# Side-chain substitutions in a nanobody directed at a bacterial acetyltransferase

The target was the [ribosomal protein bS18]-alanine N-acetyltransferase of *Jeotgalibaca*.

Target sequence: MISDNIRVLALTDAEAILTICLDANAGETTWKLSSFERDLENIYNVYLGYEEADTLVGFIGCSLMFETLAINNFAVLSSHKRQGIGEKLLQGLLAYGKEKGVENFILEVRVSNEAAIALYKKYGFIEIDIRKNYYEQPVEDAYIFQLTLGKE

Starting nanobody, numbered sequentially along the chain: EVQLVESGGGLVQPGGSLTLSCAASGFTFDTSMAAWYRQAPGKKRELVAGILKGIIETYMDSVKGRFTISRDNAKNSVYLQMNSLRAEDTAVYYCATDRSGSSFSLFEDDLLWGQGTLVTVSS

Modelled complex:
Amino acid sequence: MISDNIRVLALTDAEAILTICLDANAGETTWKLSSFERDLENIYNVYLGYEEADTLVGFIGCSLMFETLAINNFAVLSSHKRQGIGEKLLQGLLAYGKEKGVENFILEVRVSNEAAIALYKKYGFIEIDIRKNYYEQPVEDAYIFQLTLGKE
Amino acid sequence: EVQLVESGGGLVQPGGSLTLSCAASGFTFDTSMAAWYRQAPGKKRELVAGILKGIIETYMDSVKGRFTISRDNAKNSVYLQMNSLRAEDTAVYYCATDRSGSSFSLFEDDLLWGQGTLVTVSS
Repeated sequence: MISDNIRVLALTDAEAILTICLDANAGETTWKLSSFERDLENIYNVYLGYEEADTLVGFIGCSLMFETLAINNFAVLSSHKRQGIGEKLLQGLLAYGKEKGVENFILEVRVSNEAAIALYKKYGFIEIDIRKNYYEQPVEDAYIFQLTLGKE
Repeated sequence: EVQLVESGGGLVQPGGSLTLSCAASGFTFDTSMAAWYRQAPGKKRELVAGILKGIIETYMDSVKGRFTISRDNAKNSVYLQMNSLRAEDTAVYYCATDRSGSSFSLFEDDLLWGQGTLVTVSS
């Protein structure tokens, strides 16, 4: 189910995505504009965005590989957090994936990210692995979460 | 030095089997995404199979049930077992992986690529 505020993002959205990432990471970036532009042109990548008043305020980016969808990037502007936007983006991505025949969703999350973990569990994601020292700055373990869709 | 080398290609009859290998040096596959792509003459490179987060296997429809991707962390290697080969499987096969071992794009500039190995399926 894709809500009225959610749309598939395109090459012209690359600057807005970068802005959200910089905001979410306190002005730090390992991402270049050109990297987002190439990502948006990749036929295996899909970005969904949430807009308010014609302004992109959150996004979720993924790689769609046949029946499996890997969530790679997921951010909401700090000024718009705790308004259910993250949940709407996740719902939109799940609906998008189901329409495309996705049977599995997979992601990593910092073990300290209690809010994201709770959200993923609410939608049926299950921990299938833990990777020690997976993240840097700071060093932190990651959970690997999977949602497997039943055919019925 | 970070490097991927594909091997195991060759000429095979329809219905035959081949095992492709992709050896990594300079890094470890323990958490990396790995994928096999192929490119037939005059066609675009296409994803054939992938391992996601080191755990989940995924395949293009036309190879499901015939191809199996696997990895062996002790050997820093990824494999593609190809069975019941068909003429349309003829292509140069490439392996690819994420350089960082973290969340990443499958875009070519963000992936480490091998040189490719030719598979020819002909009677």

The effect of each substitution was inferred by prediction, so structures and outcomes alike were computed, not measured.

## 1. Y59H

Tyr59, in the binder's CDR2, only grazed target Phe66 and Glu67. Histidine was predicted to be tolerated without benefit, and the starting design remained the incumbent. The new ring was equally peripheral, which probably explained the indifference.

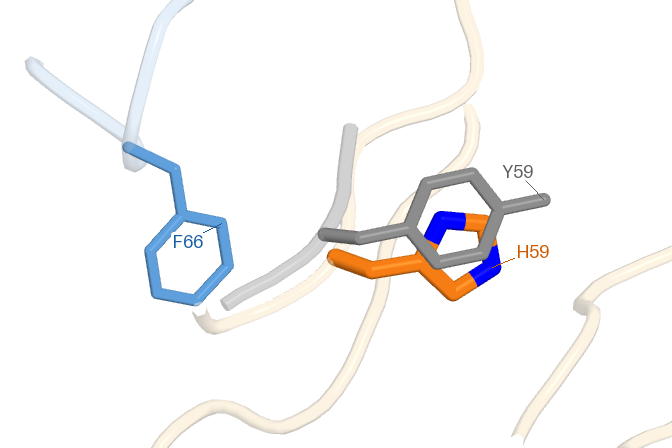
Y59H beside target Phe66, with the old side chain gray, the new one orange and the target blue. Only one of the repeated predictions is pictured each time, with dashes for its possible hydrogen bonds; the text goes by what most predictions agree on, which may be fewer bonds.

## 2. S103H

Ser103 of CDR3 lay at the edge of contact with target Asn72 and Tyr134. With histidine there, predicted affinity was about the same, and serine stayed. His103 rested against target Trp31 and Asp39, but these contacts apparently added little.

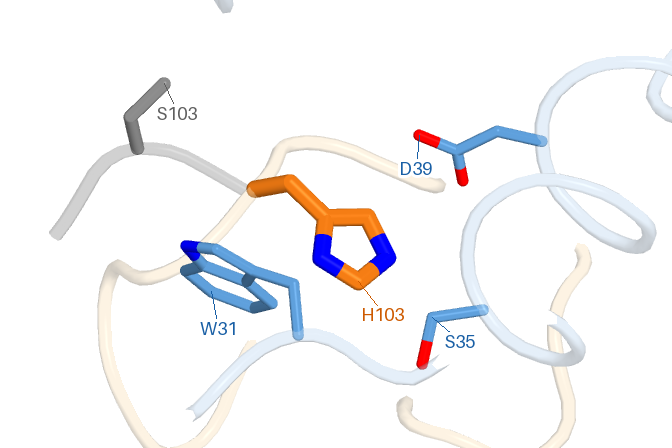
S103H with target Trp31, Ser35 and Asp39, the old binder superimposed on the new pose.

## 3. T58S

In CDR2, Thr58 hydrogen-bonded to the backbone of target Met65 and lay against Met65 and Phe66. The calculation had no clear preference for serine, so the incumbent stood. Ser58 could not be placed reliably, leaving no structural explanation.

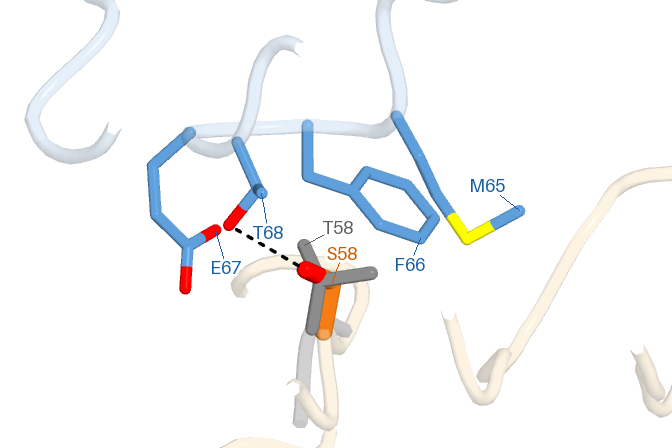
T58S with target Met65, Phe66, Glu67 and Thr68.

## 4. K53Y

Lys53 of CDR2 contacted target Ile106, formed a salt bridge with Glu108 and made a backbone hydrogen bond to Arg131. The tyrosine design outperformed the start in silico by a large margin and became the incumbent.

Tyr53 stayed against target Ile106 and Glu108, exchanged the salt bridge for a hydrogen bond and also reached Ile144. Elsewhere, binder Ser32 gained a hydrogen bond to target Tyr134, and binder Ile56 met target Ile128. The ring probably suited this largely hydrophobic patch better than a flexible, charged chain, while its hydroxyl still offered the glutamate a partner.

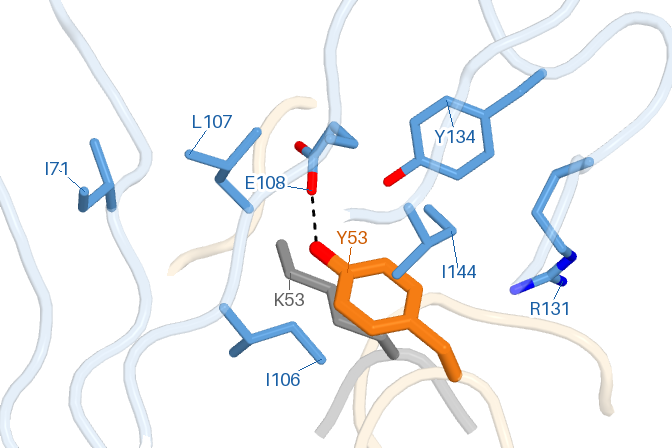
K53Y among target residues including Ile106, Glu108, Arg131 and Ile144.

## 5. S103R

In the new incumbent, binder Ser103 hydrogen-bonded to target Trp31. Arginine left the modelled interface neither better nor worse and was not retained. It merely brushed target Trp31 and Tyr134, suggesting that the serine's bond was dispensable.

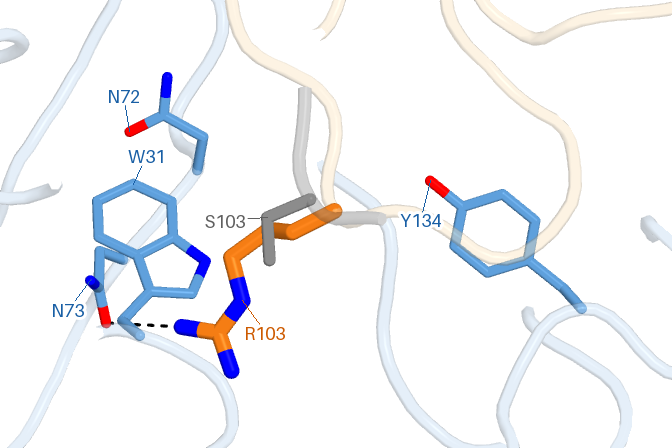
S103R with target Trp31, Asn72, Asn73 and Tyr134.

## 6. D109E

Asp109 of CDR3 had no persistent target contact in the incumbent. Glutamate was predicted to be neutral, and aspartate stayed. The longer side chain formed a salt bridge with target Arg38, whose value may have been offset by the cost of desolvating and ordering two charged groups.

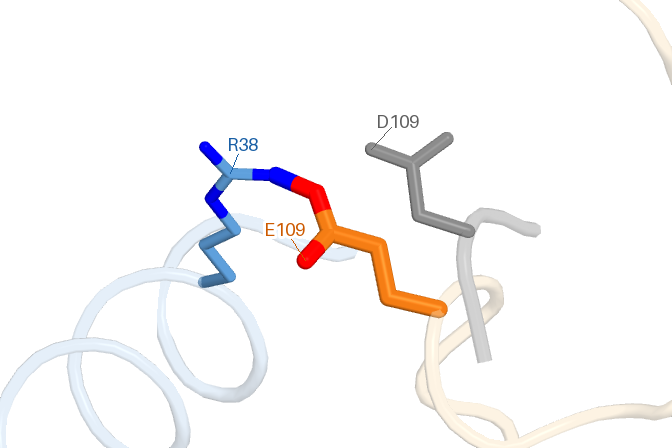
D109E with target Arg38.

## 7. I56L

Ile56 of CDR2 sat against target Ile106 and Ile128. Its isomer leucine performed comparably in silico and was not adopted. Leu56 kept target Ile106 but traded Ile128 for Thr68 and Asn104, while binder Phe104 settled against target Asn72. The two arrangements seemed to be of similar worth.

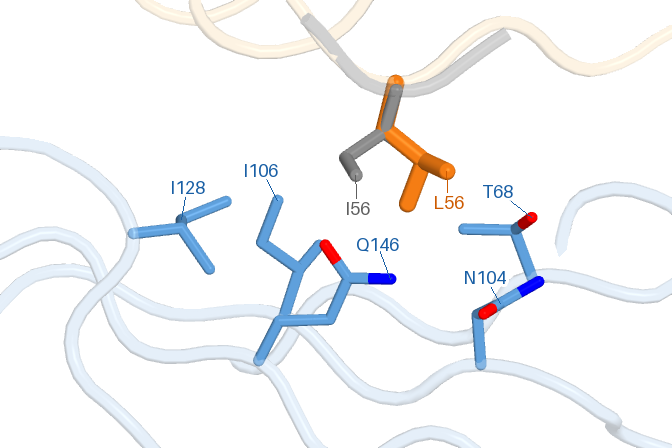
I56L with target Thr68, Asn104, Ile106, Ile128 and Gln146.

## 8. L106H

Leu106 of CDR3 touched target Tyr44, Ser63 and Met65 and made a backbone hydrogen bond to Asn42. Histidine was predicted to be tolerated, but did not displace the incumbent. It kept only target Ser63 and Met65, while binder Phe104 lost target Met65 and leaned on Asn72. The contacts did not explain why these losses cost so little.

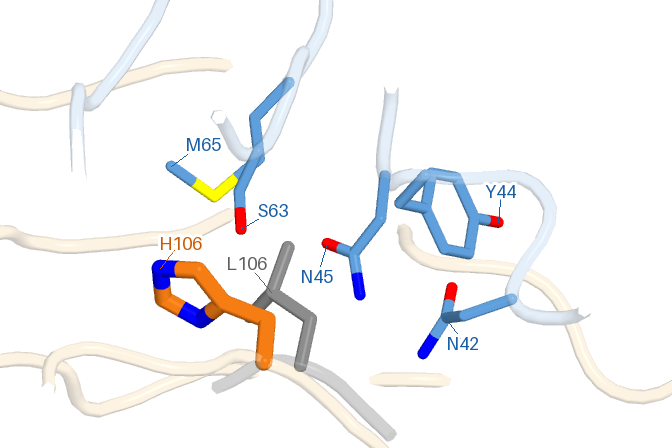
L106H with target Asn42, Tyr44, Asn45, Ser63 and Met65.

## 9. F104M

Phe104 of CDR3 covered target Met65 and Ala70, with a backbone hydrogen bond to Asn72. Predicted affinity hardly moved with methionine, and phenylalanine was kept. Met104 contacted only target Ala70, so a flexible hydrophobic chain may have been sufficient here.

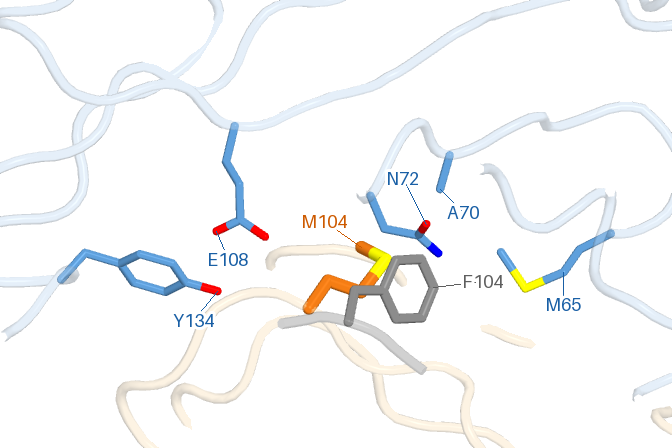
F104M with target Met65, Ala70, Asn72, Glu108 and Tyr134.

## 10. F107N

Phe107 of CDR3 lay against target Arg38 and Asn42. With asparagine the modelled interface improved, and this design became the incumbent. Asn107 sat against Asp39, in a target helix, and hydrogen-bonded to both its side chain and its backbone. A small amide probably complemented this polar surface better than a phenyl ring, which could supply neither bond.

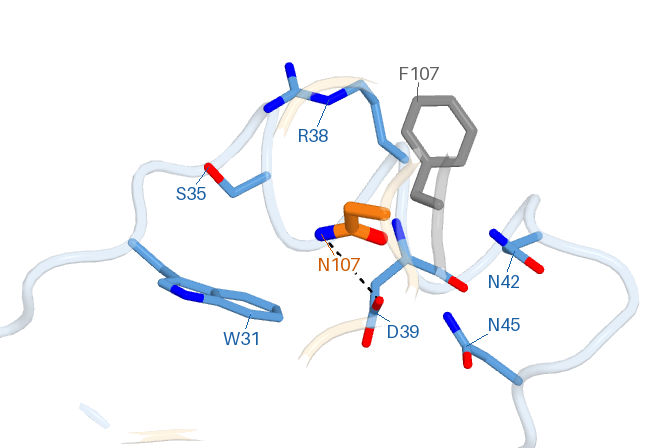
F107N among target residues including Arg38, Asp39 and Asn42.

## 11. S32P

Ser32 of CDR1 hydrogen-bonded to target Tyr134. Proline was neither favored nor disfavored by the calculation, so serine remained. Pro32 rested on that tyrosine, and binder Tyr53 gained contact with target Arg131, perhaps compensating for the lost bond.

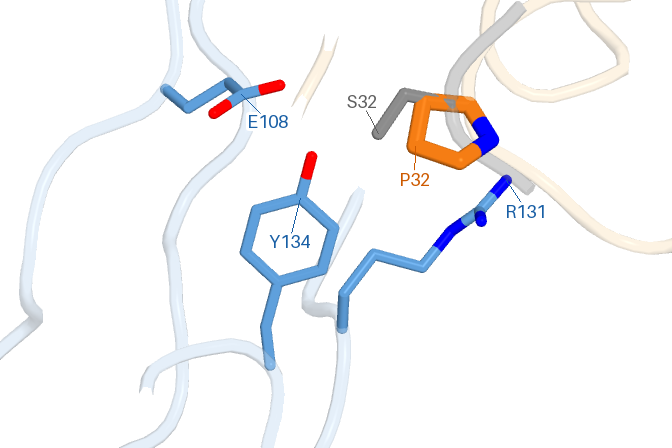
S32P with target Glu108, Arg131 and Tyr134.

## 12. I56L

Binder Ile56, still against target Ile106 and Ile128, was again replaced by leucine, now with Asn107 in the binder. The design matched the incumbent in silico and was set aside. Leu56 again met target Thr68, Asn104 and Ile106. Binder Phe104 reached target Ser63, and binder Ser105 touched target Trp31 and hydrogen-bonded to Asp39, additions that apparently brought no net benefit.

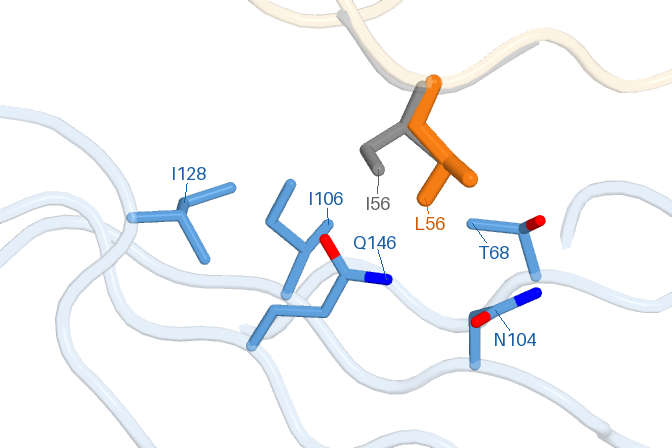
I56L amid target Thr68, Asn104, Ile106, Ile128 and Gln146.

## 13. D109E

By this stage, binder Asp109 formed its own salt bridge with target Arg38. Glutamate left predicted affinity essentially unchanged and was not carried forward. It reproduced the bridge, suggesting that either chain length served.

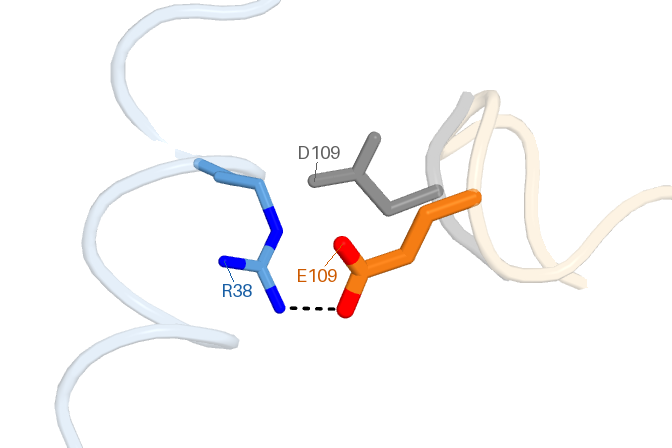
D109E beside target Arg38.

## 14. S103R

Binder Ser103 now only skimmed target Glu108 and Tyr134. Arginine was again predicted to be tolerated without advantage, and the incumbent stood. This time it lay on target Trp31 and formed a salt bridge with Asp39. Such varied contacts with similar outcomes implied that position 103 contributed little.

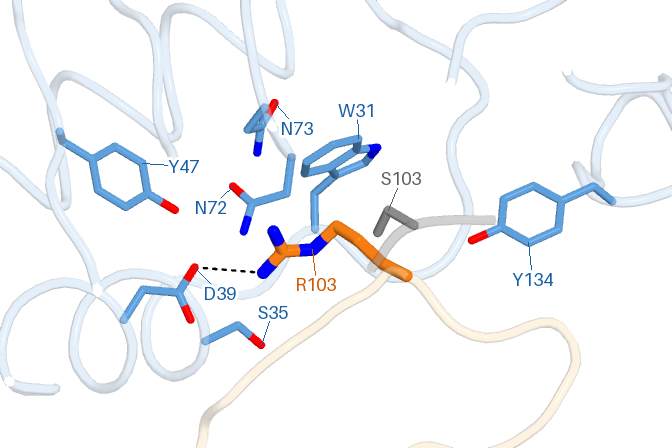
S103R among target residues including Trp31, Ser35, Asp39 and Tyr134.

## 15. D30G

Asp30 of CDR1 made a backbone hydrogen bond to target Arg131. The glycine design performed about as well in silico and was not taken up. Gly30 had no stable target contact, so the bond was probably of minor importance.

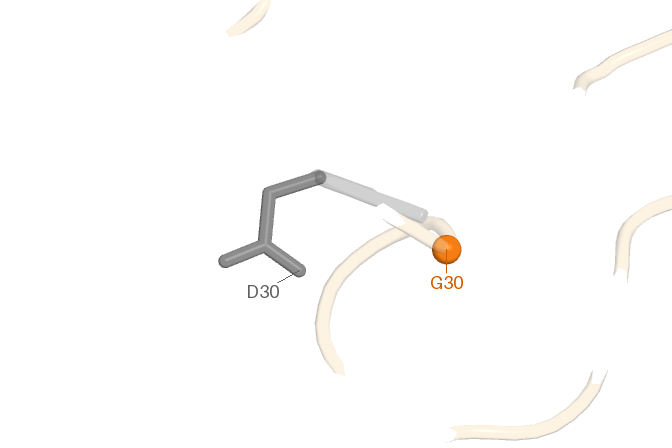
D30G, with the old binder superimposed on the new pose and no target residue near enough to draw.

## 16. Y59M

Binder Tyr59 still made only glancing contact with target Phe66 and Glu67. The calculation was indifferent to methionine, and tyrosine stayed. Met59 was just as marginal, consistent with a peripheral position, although binder Phe104 gained a backbone hydrogen bond to target Tyr134.

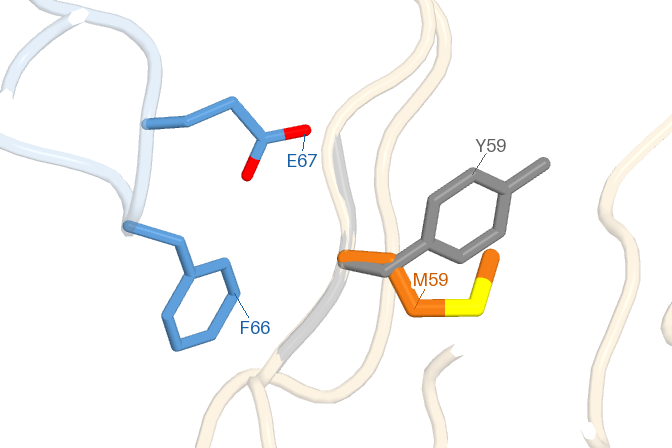
Y59M with target Phe66 and Glu67.

## 17. S105T

Ser105 of CDR3 scarcely reached target Trp31 and Asp39. Threonine was predicted to be neutral, leaving the incumbent in place. Its extra methyl group seemed to find nothing to engage, as both contacts remained faint. Elsewhere, binder Tyr53 gained contact with target Arg131.

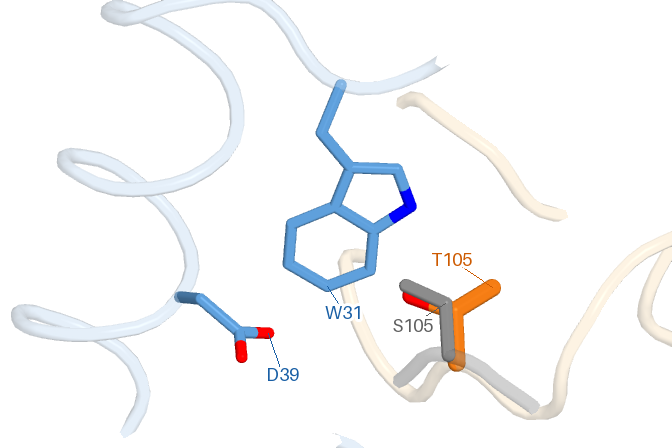
S105T with target Trp31 and Asp39.

## The resulting design and its interface

The best design was K53Y+F107N, whose predicted affinity was far higher than that of the start, although its interface was modelled with only moderate confidence.

Final sequence: EVQLVESGGGLVQPGGSLTLSCAASGFTFDTSMAAWYRQAPGKKRELVAGILYGIIETYMDSVKGRFTISRDNAKNSVYLQMNSLRAEDTAVYYCATDRSGSSFSLNEDDLLWGQGTLVTVSS

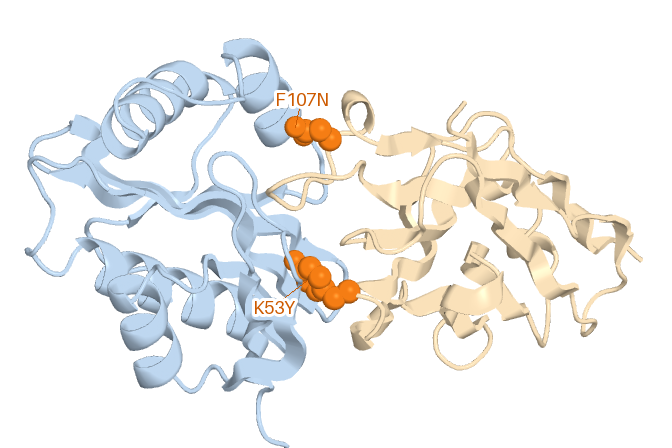
The whole final complex, with the target pale blue, the binder pale orange and the substituted side chains as orange spheres.

The predictions favored side chains matched to two different target surfaces. At binder position 53, the preference was for an aromatic ring with a hydrogen-bonding tip, covering target strand residues Ile106 and Ile144 while bonding to Glu108. At position 107, it was for a small amide bonding to target Asp39. Lysine and phenylalanine, respectively, were the residues to avoid, though only one alternative was examined at each site.

The rest of the modelled interface was largely hydrophobic. Binder Leu47, Leu52, Met60, Phe104 and Leu106 gathered around target Met65 and Phe66, and binder Ile55 and Ile56 met target Ile128. Polar links joined binder Thr58 and Lys64 to target Glu67, and binder Asp109 to target Arg38. Of these positions, those that were varied tolerated their replacements, and the requirements of the others remained untested.

The calculation gave no reward for conservative exchanges, for changes at peripheral binder positions 59, 103 and 105, or for extra salt bridges. It favored a hydroxyl-bearing ring on the target's strands and neutral hydrogen-bonding groups against its polar helix.